Researcher: The target is the bacterial transcriptional repressor protein KorC.

Target sequence: MIRPETLRPFAEDWQAPTVDEIKEVLELIRQRKGLSKPLSGVDVADLVGLPGERGSGKGTRTFRRWVSKTNPSPIAYGAWSILAHLAGFGAIWDADRD

Starting antibody Fv, numbered sequentially along each chain: VH: QVQLQQSDAELVKPGASVKISCKASGYILRNFDAHWVKQKPEQGLEWIGYIDPLYGTIKYNEKFKGKATLTADKSSSTAYMQLNSLTSEDSAVYFCKMNFGFYWGQGTTLTVSS VL: DIVMTQSQKFMSTSLGNRVSVTCKASQNVDEAVAWFQQKPGQSPKTLIYSATTRASGVPDRFTGSGSGTDFTLTINNVQSEDLAEYFCQQDYSNPWTFGGGTKLEIK

Here is the predicted structure of the unmutated complex.
């Protein structure tokens, strides 16, 4: 389901994931953590290092743009690479990983 | 893409043990977790348990504690399930599922025949 | 254990119709329900997770709905390749139990 071109180093023709691929990765993280509920925007912001609700709230707004139904913004490679790693795909930034 | 290849069908006698393997290919997956599911003919699906090799976490359905033992080899992206003290009630198709991309193995048919 | 009940074991329909497969949990499972499709002789395939979210690559004619205890998988514009058995599963609490399945036949 997750395309291999989303799981490679940025300089090696990396393609940003679709909204559906982001949601799948978040579900994989939820299952792996054994959580009953989906990760919140605050949870995602904390995982990838965006400002949380205690700060400006910019982190949760950024997340909402990545998964927007109507006009999604492409997720940044750094944030995506953290989520992909937490979901079990390993260190996608490391060309020597495999 | 990613494919999960399970070991071949087994025909064994009661009281024996069997070890079923599930290998991911297409990526090297050091941080996978694997679920195991039992399906008997004309019966539903039963969740057996899962293993997370990164954290060493293993969770079992209480019904299968002592029957199933889950292990994994991170370097080969392979999960294993050993079934002990086999009886005819253990005859079933066993599936592995790795959580990345919700991929299912092709199933391994186990037949326990006296 | 949380019991997942699919009250209809068999359903029959015609191409192009809409069908709904239901699943009832014995207690609240929030939205922690997945739907699987299993074609004859094949392994299951994930259709829906978190009650309403389609897995990547699943046609949009498959939709999931519900929360709490009552869940529905709806198949719009049924196609011949939808001949399969459909299962729900809760992943709210251990053990993660499945429904008994609903076999869909296409006339």
């Amino acid at each position: 389901m997750i395309r291999p071109e989303t799981l490679r180093p940025f300089a090696e023709d990396w393609q940003a994931p679709t909204v559906d691929e982001i949601k799948e990765v978040l579900e994989l993280i939820r299952q792996r953590k054994g959580l009953s509920k989906p990760l919140s925007g605050v949870d995602v912001a904390d995982l990838v290092g965006l400002p949380g609700e205690r700060g400006s709230g910019k982190g949760t707004r950024t997340f909402r743009r990545w998964v927007s139904k109507t006009n999604p913004s492409p997720i940044a490679y750094g944030a995506w690479s953290i989520l992909a790693h937490l979901a079990g795909f390993g260190a996608i930034w490391d060309a020597d990983r495999d | 893409q990613v494919q999960l290849q399970q070991s071949d069908a087994e025909l064994v006698k009661p009281g024996a043990s069997v070890k079923i393997s599930c290998k991911a290919s297409g990526y090297i997956l050091r941080n996978f977790d694997a679920h195991w599911v039992k399906q008997k003919p004309e019966q539903g699906l039963e969740w057996i348990g899962y293993i997370d090799p990164l954290y060493g976490t293993i969770k079992y359905n209480e019904k299968f504690k002592g029957k199933a033992t889950l292990t994994a080899d991170k370097s080969s992206s392979t999960a294993y399930m050993q079934l002990n003290s086999l009886t005819s009630e253990d005859s079933a198709v066993y599936f592995c599922k790795m959580n990345f991309g919700f991929y299912w193995g092709q199933g391994t048919t186990l037949t326990v025949s006296s | 254990d949380i019991v997942m009940t699919q009250s209809q074991k068999f359903m029959s329909t015609s191409l192009g119709n809409r069908v709904s497969v239901t699943c009832k949990a014995s207690q609240n499972v929030d939205e922690a329900v997945a739907w699987f499709q299993q074609k004859p002789g094949q392994s299951p395939k994930t259709l829906i997770y978190s009650a309403t979210t389609r897995a990547s690559g699943v046609p949009d004619r498959f939709t999931g709905s519900g929360s709490g205890t009552d869940f529905t998988l709806t198949i719009n514009n049924v196609q011949s390749e939808d001949l399969a058995e459909y299962f729900c599963q809760q992943d709210y609490s251990n053990p993660w139990t499945f429904g008994g399945g609903t076999k869909l036949e296409i006339k």

All structures and outcomes here are computed predictions, not measurements.

What does L:Tyr49Glu, in the light-chain framework, do?

Modeller: It underperforms the starting design in silico. Neither version settles into a reliable pose, so there are no contacts to explain the difference. The starting design remains the incumbent.

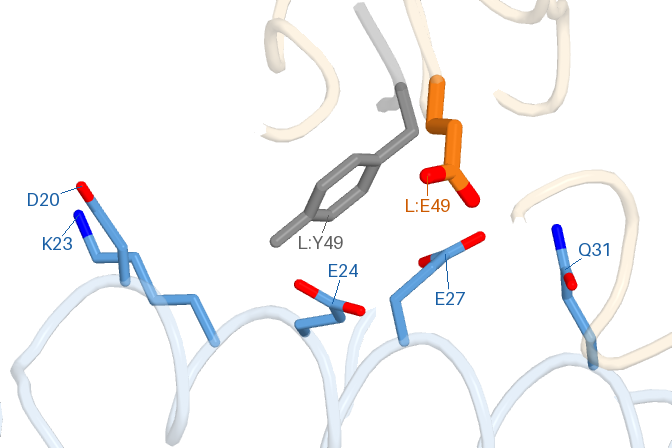
L:Tyr49Glu with target Asp20, Lys23, Glu24, Glu27 and Gln31; in close-ups the old side chain is gray, the new one orange and the target's residues blue. Throughout, dashed lines are the polar contacts of just the one model drawn; the description keeps to bonds found in a majority of the models.

Researcher: What about L:Ala55Leu in CDR-L2?

Modeller: That mutation is predicted to strengthen binding and is carried forward. A credible pose emerges, with the leucine resting against the target's Glu24. Its longer side chain may reach nonpolar atoms of the glutamate that alanine cannot.

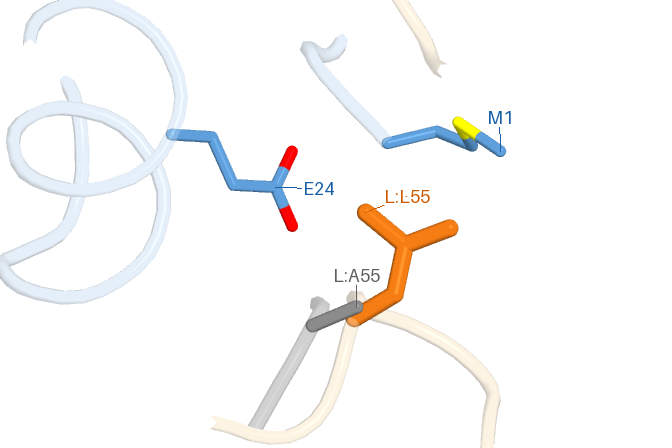
L:Ala55Leu with target Met1 and Glu24.

Researcher: And H:Phe102Leu in CDR-H3?

Modeller: It is expected to reduce affinity sharply, so the incumbent stays. The phenylalanine has no consistent contact with the target, yet with leucine the pose becomes uncertain. The contacts leave this unexplained, though an effect on the loop's shape is possible.

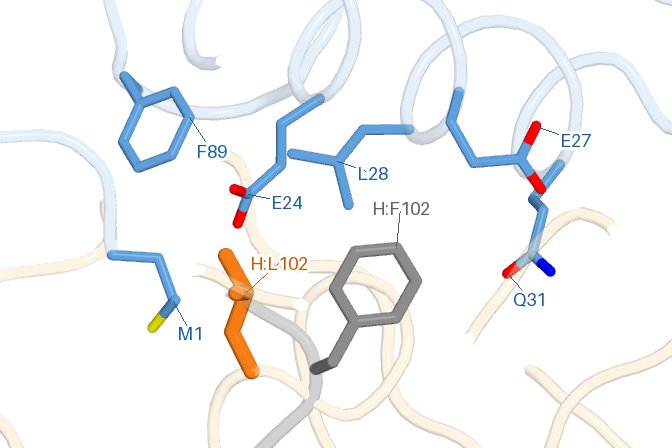
H:Phe102Leu with target Met1, Glu24, Glu27, Leu28, Gln31 and Phe89.

Researcher: How does H:Ile28Pro in CDR-H1 fare?

Modeller: It underperforms by a wide margin in silico and is dropped. The isoleucine only grazes the target's Leu7 and Phe89, but proline leaves no dependable pose. Since proline restricts the backbone and lacks an amide hydrogen, it may distort the loop.

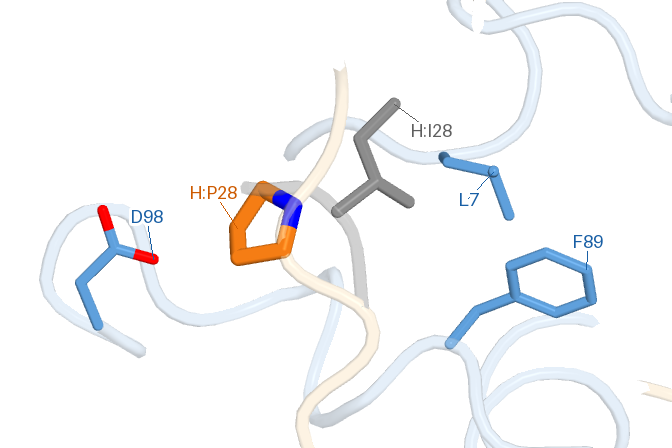
H:Ile28Pro with target Leu7, Phe89 and Asp98.

Researcher: What happens with H:Phe102Arg?

Modeller: Predicted binding is about unchanged, and the incumbent stays. Unlike the phenylalanine, arginine lies against the target's Met1 and forms a salt bridge with its Glu24. H:Asn99 gains packing on target Leu28, and H:Phe100 trades target Phe89 for Glu27 and Gln31. However, H:Arg30 loses its hydrogen bond to the backbone of target Arg97, so gains and losses may cancel.

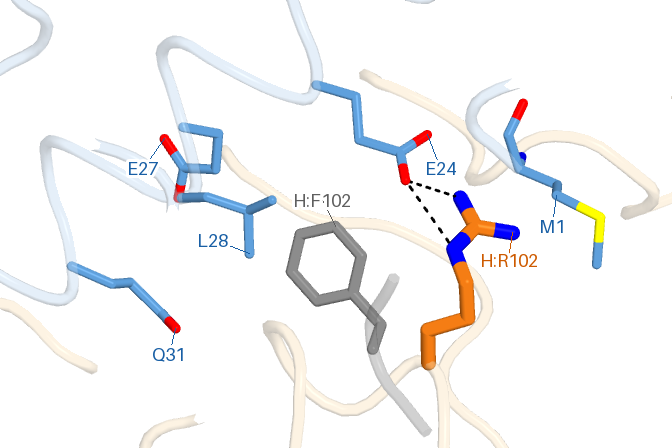
H:Phe102Arg with target Met1, Glu24, Glu27, Leu28 and Gln31.

Researcher: And H:Phe100Pro, in the same loop?

Modeller: This one outperforms the incumbent in silico and replaces it. Phenylalanine sits against the target's Leu28 and Phe89, whereas proline meets Gly88 and Phe89. H:Asp33 gains a salt bridge with target Arg32, while L:Ser56 gives up its hydrogen bonding to target Glu24. The compact ring plausibly stiffens CDR-H3 in a shape that suits this nonpolar patch.

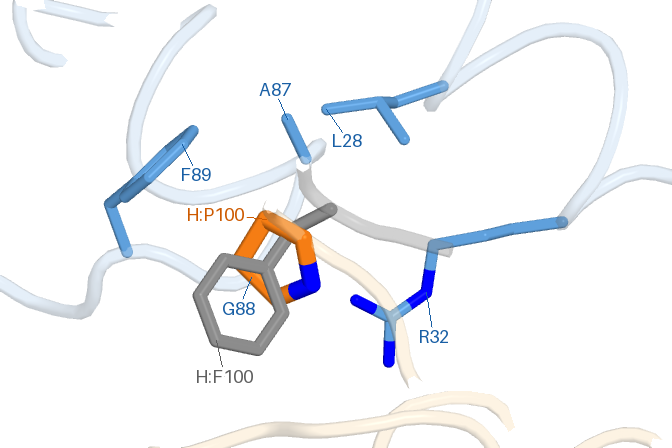
H:Phe100Pro with target Leu28, Arg32, Ala87, Gly88 and Phe89.

Researcher: What does L:Ala32Pro do in CDR-L1?

Modeller: It is predicted to weaken binding and is not kept. Alanine brushes the target's Arg30, while proline packs against Ser36. The target's Gln31 gains a hydrogen bond from H:Asn99 but loses one from L:Asp91, along with packing from L:Trp96. Proline may unsettle the light chain's fit here.

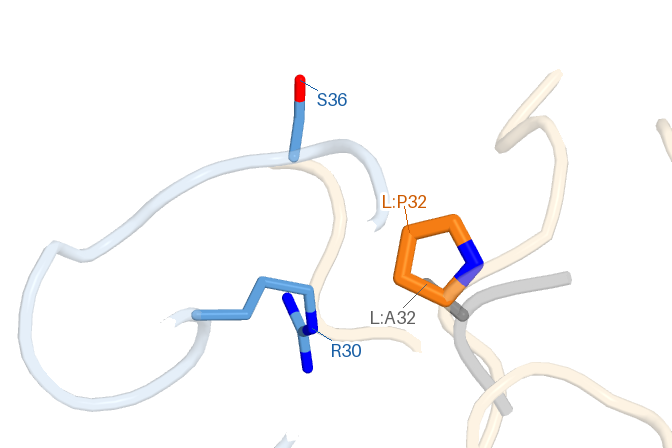
L:Ala32Pro with target Arg30 and Ser36.

Researcher: What about L:Asp30Asn together with L:Leu55Val?

Modeller: Expected affinity stays about level, so the incumbent holds. L:Asp30 has a salt bridge with the target's Lys37, while neutral asparagine just skims Ser36. At L:55, neither residue holds a stable target contact at this stage. L:Tyr49 gains a hydrogen bond to target Glu24, and L:Ser50 switches from hydrogen bonding to packing at target Glu27. L:Asp91 and L:Trp96 lose their contacts with target Gln31. The salt bridge seems dispensable, although the paired mutations could mask each other.

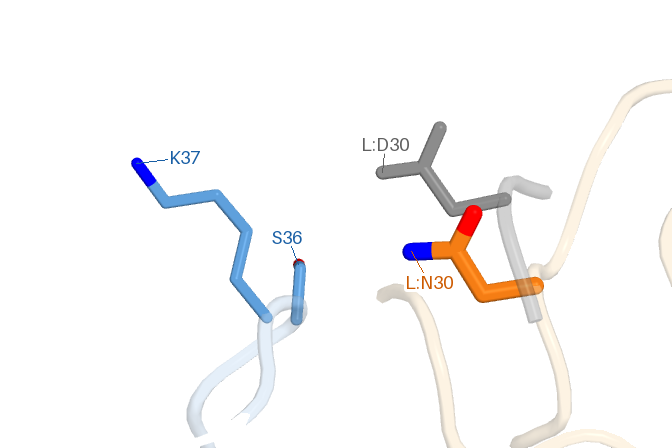
L:Asp30Asn with target Ser36 and Lys37.

Researcher: How does H:Asn99Leu in CDR-H3 compare?

Modeller: It roughly ties with the incumbent in silico and is not adopted. Leucine retains asparagine's packing on the target's Leu28 and adds Gln31. That gain may be offset, because H:Asp33 loses its salt bridge with target Arg32, and L:Asp91 and L:Trp96 again let go of target Gln31.

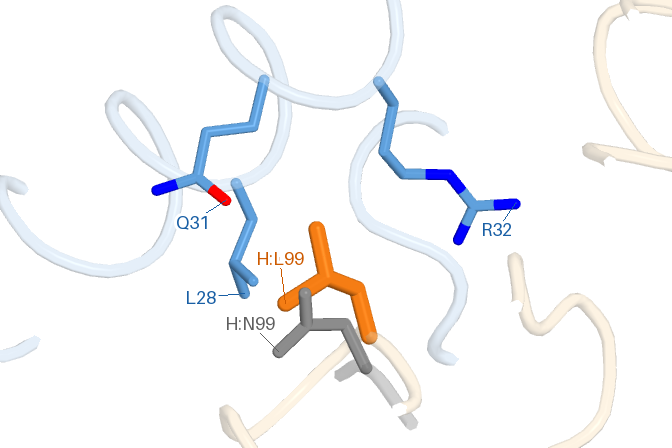
H:Asn99Leu with target Leu28, Gln31 and Arg32.

Researcher: And H:Asn31Leu in CDR-H1?

Modeller: Binding is predicted to weaken greatly, and the incumbent stays. The asparagine nestles against the target's Gly88, and its backbone hydrogen-bonds to target Arg32. With leucine, no convincing pose remains. Leucine has the same backbone groups, so its bulkier, nonpolar side chain probably disturbs the close approach that this bond needs.

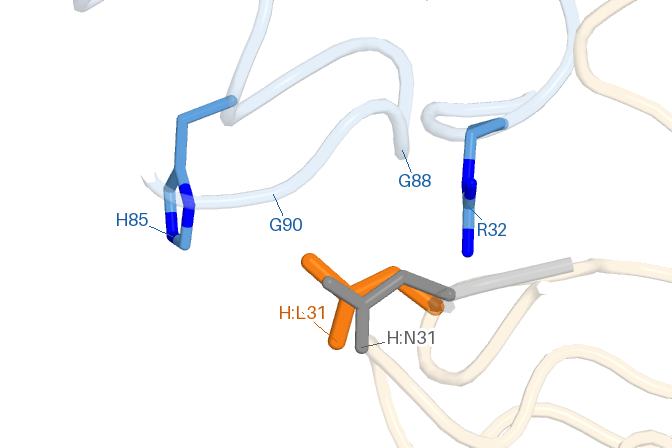
H:Asn31Leu with target Arg32, His85, Gly88 and Gly90.

Researcher: What comes of H:Asp33Ala in CDR-H1 with H:Gly101Tyr in CDR-H3?

Modeller: The pair is expected to enhance affinity, and both enter the incumbent. Alanine gives up the aspartate's packing and salt bridge with the target's Arg32, keeping only a light touch. Where glycine grazes target Met1, tyrosine lays its ring against Phe89. L:Tyr49 gains packing on target Leu28, L:Ser50 swaps its hydrogen bond with target Glu27 for packing, and L:Trp96 leaves target Gln31. Aromatic packing or relief of crowding could explain the gain, but neither mutation can be credited alone.

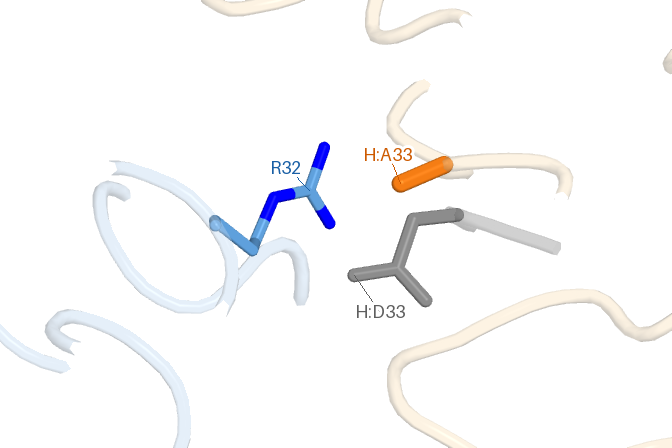
H:Asp33Ala with target Arg32.

Researcher: What about H:Tyr55Ser in CDR-H2 with L:Asp30Tyr?

Modeller: Together they underperform heavily in silico, and neither is kept. H:Tyr55 packs against the target's Arg32, Lys33 and Leu86 and hydrogen-bonds to the Leu86 backbone, while L:Asp30 pairs with target Lys37. After the mutations, the pose is unreliable. Serine is too short to replace the ring, and the salt bridge looked dispensable earlier, so losing H:Tyr55 is a plausible cause. The added bulk at L:30 could also be responsible.

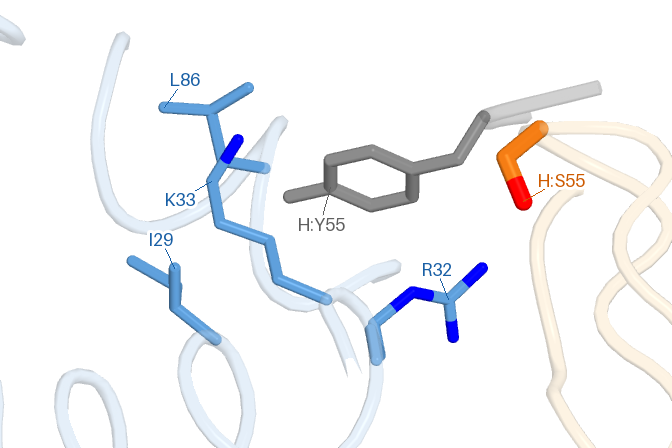
H:Tyr55Ser with target Ile29, Arg32, Lys33 and Leu86.

Researcher: How does H:Ala33Glu do?

Modeller: A large drop in affinity is expected, so alanine stays. It makes only slight contact with the target's Arg32, and although glutamate could in principle pair with that arginine, no trustworthy pose forms. Aspartate is accommodated in earlier designs, so the problem may be glutamate's extra length, perhaps combined with the new H:Tyr101.

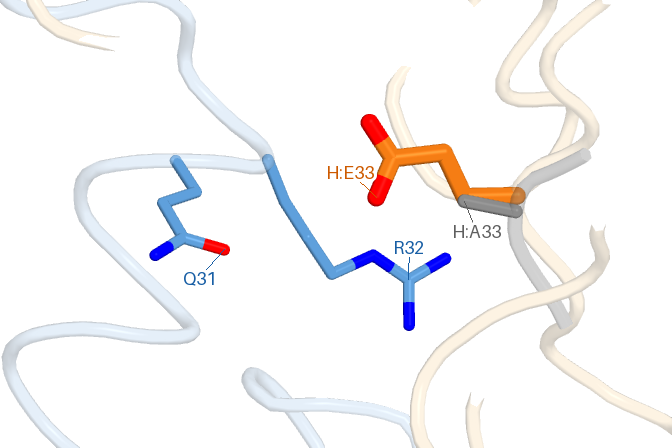
H:Ala33Glu with target Gln31 and Arg32.

Researcher: And H:Tyr50Phe in CDR-H2?

Modeller: It makes little difference to predicted binding, and tyrosine is retained. Removing the hydroxyl removes a hydrogen bond to the backbone of the target's Arg32, leaving the ring in glancing contact with Gln31 and Arg32. That bond apparently contributes little.

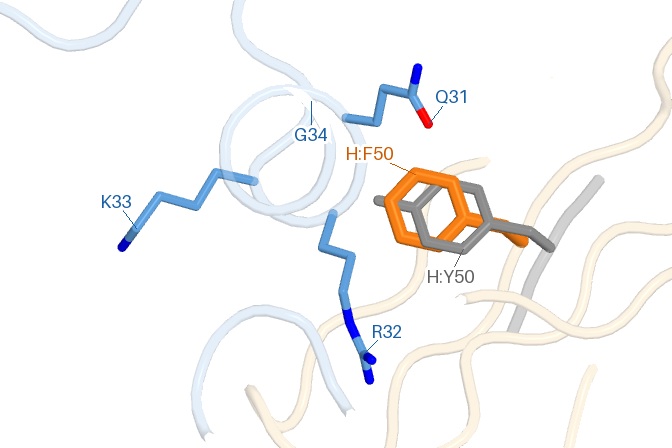
H:Tyr50Phe with target Gln31, Arg32, Lys33 and Gly34.

Researcher: What does H:Asn99Leu do in the present incumbent?

Modeller: Here it is predicted to strengthen binding and is carried forward. Asparagine lightly touches the target's Gln31 and Arg32, and leucine extends that loose contact to Leu28, while L:Tyr49 loses its packing there. Such faint contacts explain little. Since the earlier tie, the design has acquired H:Ala33 and H:Tyr101, so leucine no longer costs an H:Asp33 salt bridge and may suit the less polar surroundings.

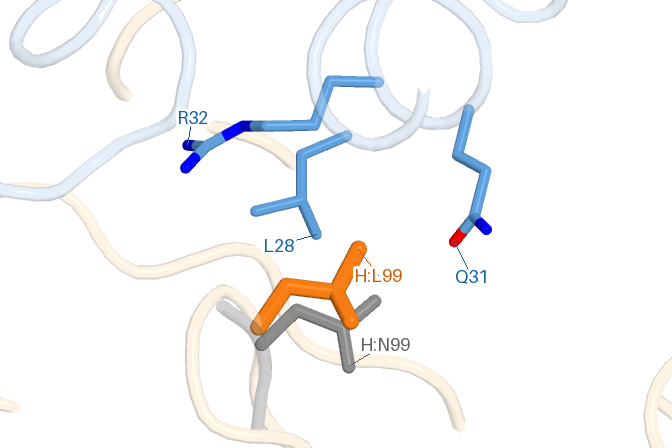
H:Asn99Leu with target Leu28, Gln31 and Arg32.

Researcher: What about H:Ala33Leu with H:Tyr101Glu?

Modeller: That combination is expected to reduce affinity substantially, and the incumbent stays. Leucine presses on the target's Arg32, which alanine only brushes. Glutamate abandons tyrosine's packing on target Phe89, lying against Met1 and near the like-charged Glu24. The pose shifts: H:Leu99 gains packing on target Leu28 and Gln31, but H:Tyr50 loses its bond to the target Arg32 backbone, and H:Leu54 leaves target His85 and Leu86. Crowding, repulsion and the missing ring may all contribute, and this step cannot separate them.

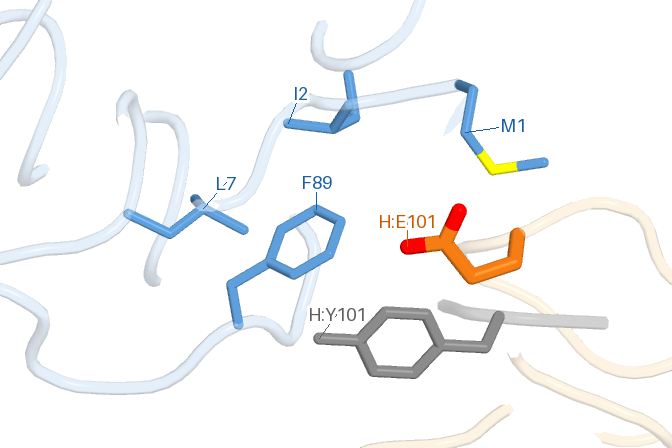
H:Tyr101Glu with target Met1, Ile2, Leu7 and Phe89.

Researcher: Which design is best overall?

Modeller: The one carrying L:Ala55Leu, H:Phe100Pro, H:Asp33Ala, H:Gly101Tyr and H:Asn99Leu. It far outperforms the start in silico and has a confidently predicted interface.

Final sequences: VH: QVQLQQSDAELVKPGASVKISCKASGYILRNFAAHWVKQKPEQGLEWIGYIDPLYGTIKYNEKFKGKATLTADKSSSTAYMQLNSLTSEDSAVYFCKMLPYFYWGQGTTLTVSS VL: DIVMTQSQKFMSTSLGNRVSVTCKASQNVDEAVAWFQQKPGQSPKTLIYSATTRLSGVPDRFTGSGSGTDFTLTINNVQSEDLAEYFCQQDYSNPWTFGGGTKLEIK

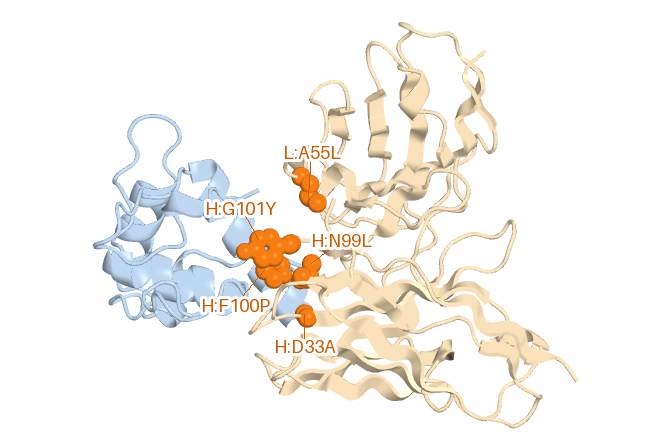
The whole final complex, with the target pale blue, the binder pale orange and side chains that differ from the start as orange spheres.

Researcher: So what does this target want from a binder?

Modeller: The predictions favor surrounding the target's Arg32. H:Asp52 supplies a salt bridge, and the backbones of H:Asn31 and H:Phe32 supply hydrogen bonds. Nonpolar H:Leu54 and aromatic H:Tyr55 cover that arginine and target Leu86, also reaching His85 and Lys33 respectively. At H:50, the ring serves about as well without its hydroxyl.

Against the target's Leu28, Gly88 and Phe89, they favor a hydrophobic CDR-H3, with rigid H:Pro100, aromatic H:Tyr101 and H:Phe102, and H:Leu99 alongside. The leucine's benefit appears only in the design with H:Ala33 and H:Tyr101.

On the light chain, L:Tyr49, L:Ser50 and L:Thr53 meet the target's acidic Glu24 and Glu27 with uncharged side chains. L:Asp91 pairs with target Arg30 despite lying near Glu27, while L:Tyr92 and L:Trp96 rest on target Ser36 and Gly34. Leucine at L:55 helps a pose emerge, though its direct contact does not last.

The predictions disfavor proline at H:28 or L:32, leucine at H:31 or H:102, and glutamate at L:49 or H:33, where a small residue seems safest. Replacing H:Tyr55 or H:Tyr101 also looks risky, although the evidence comes only from paired mutations. Overall, they favor close fit and nonpolar packing over simply adding salt bridges.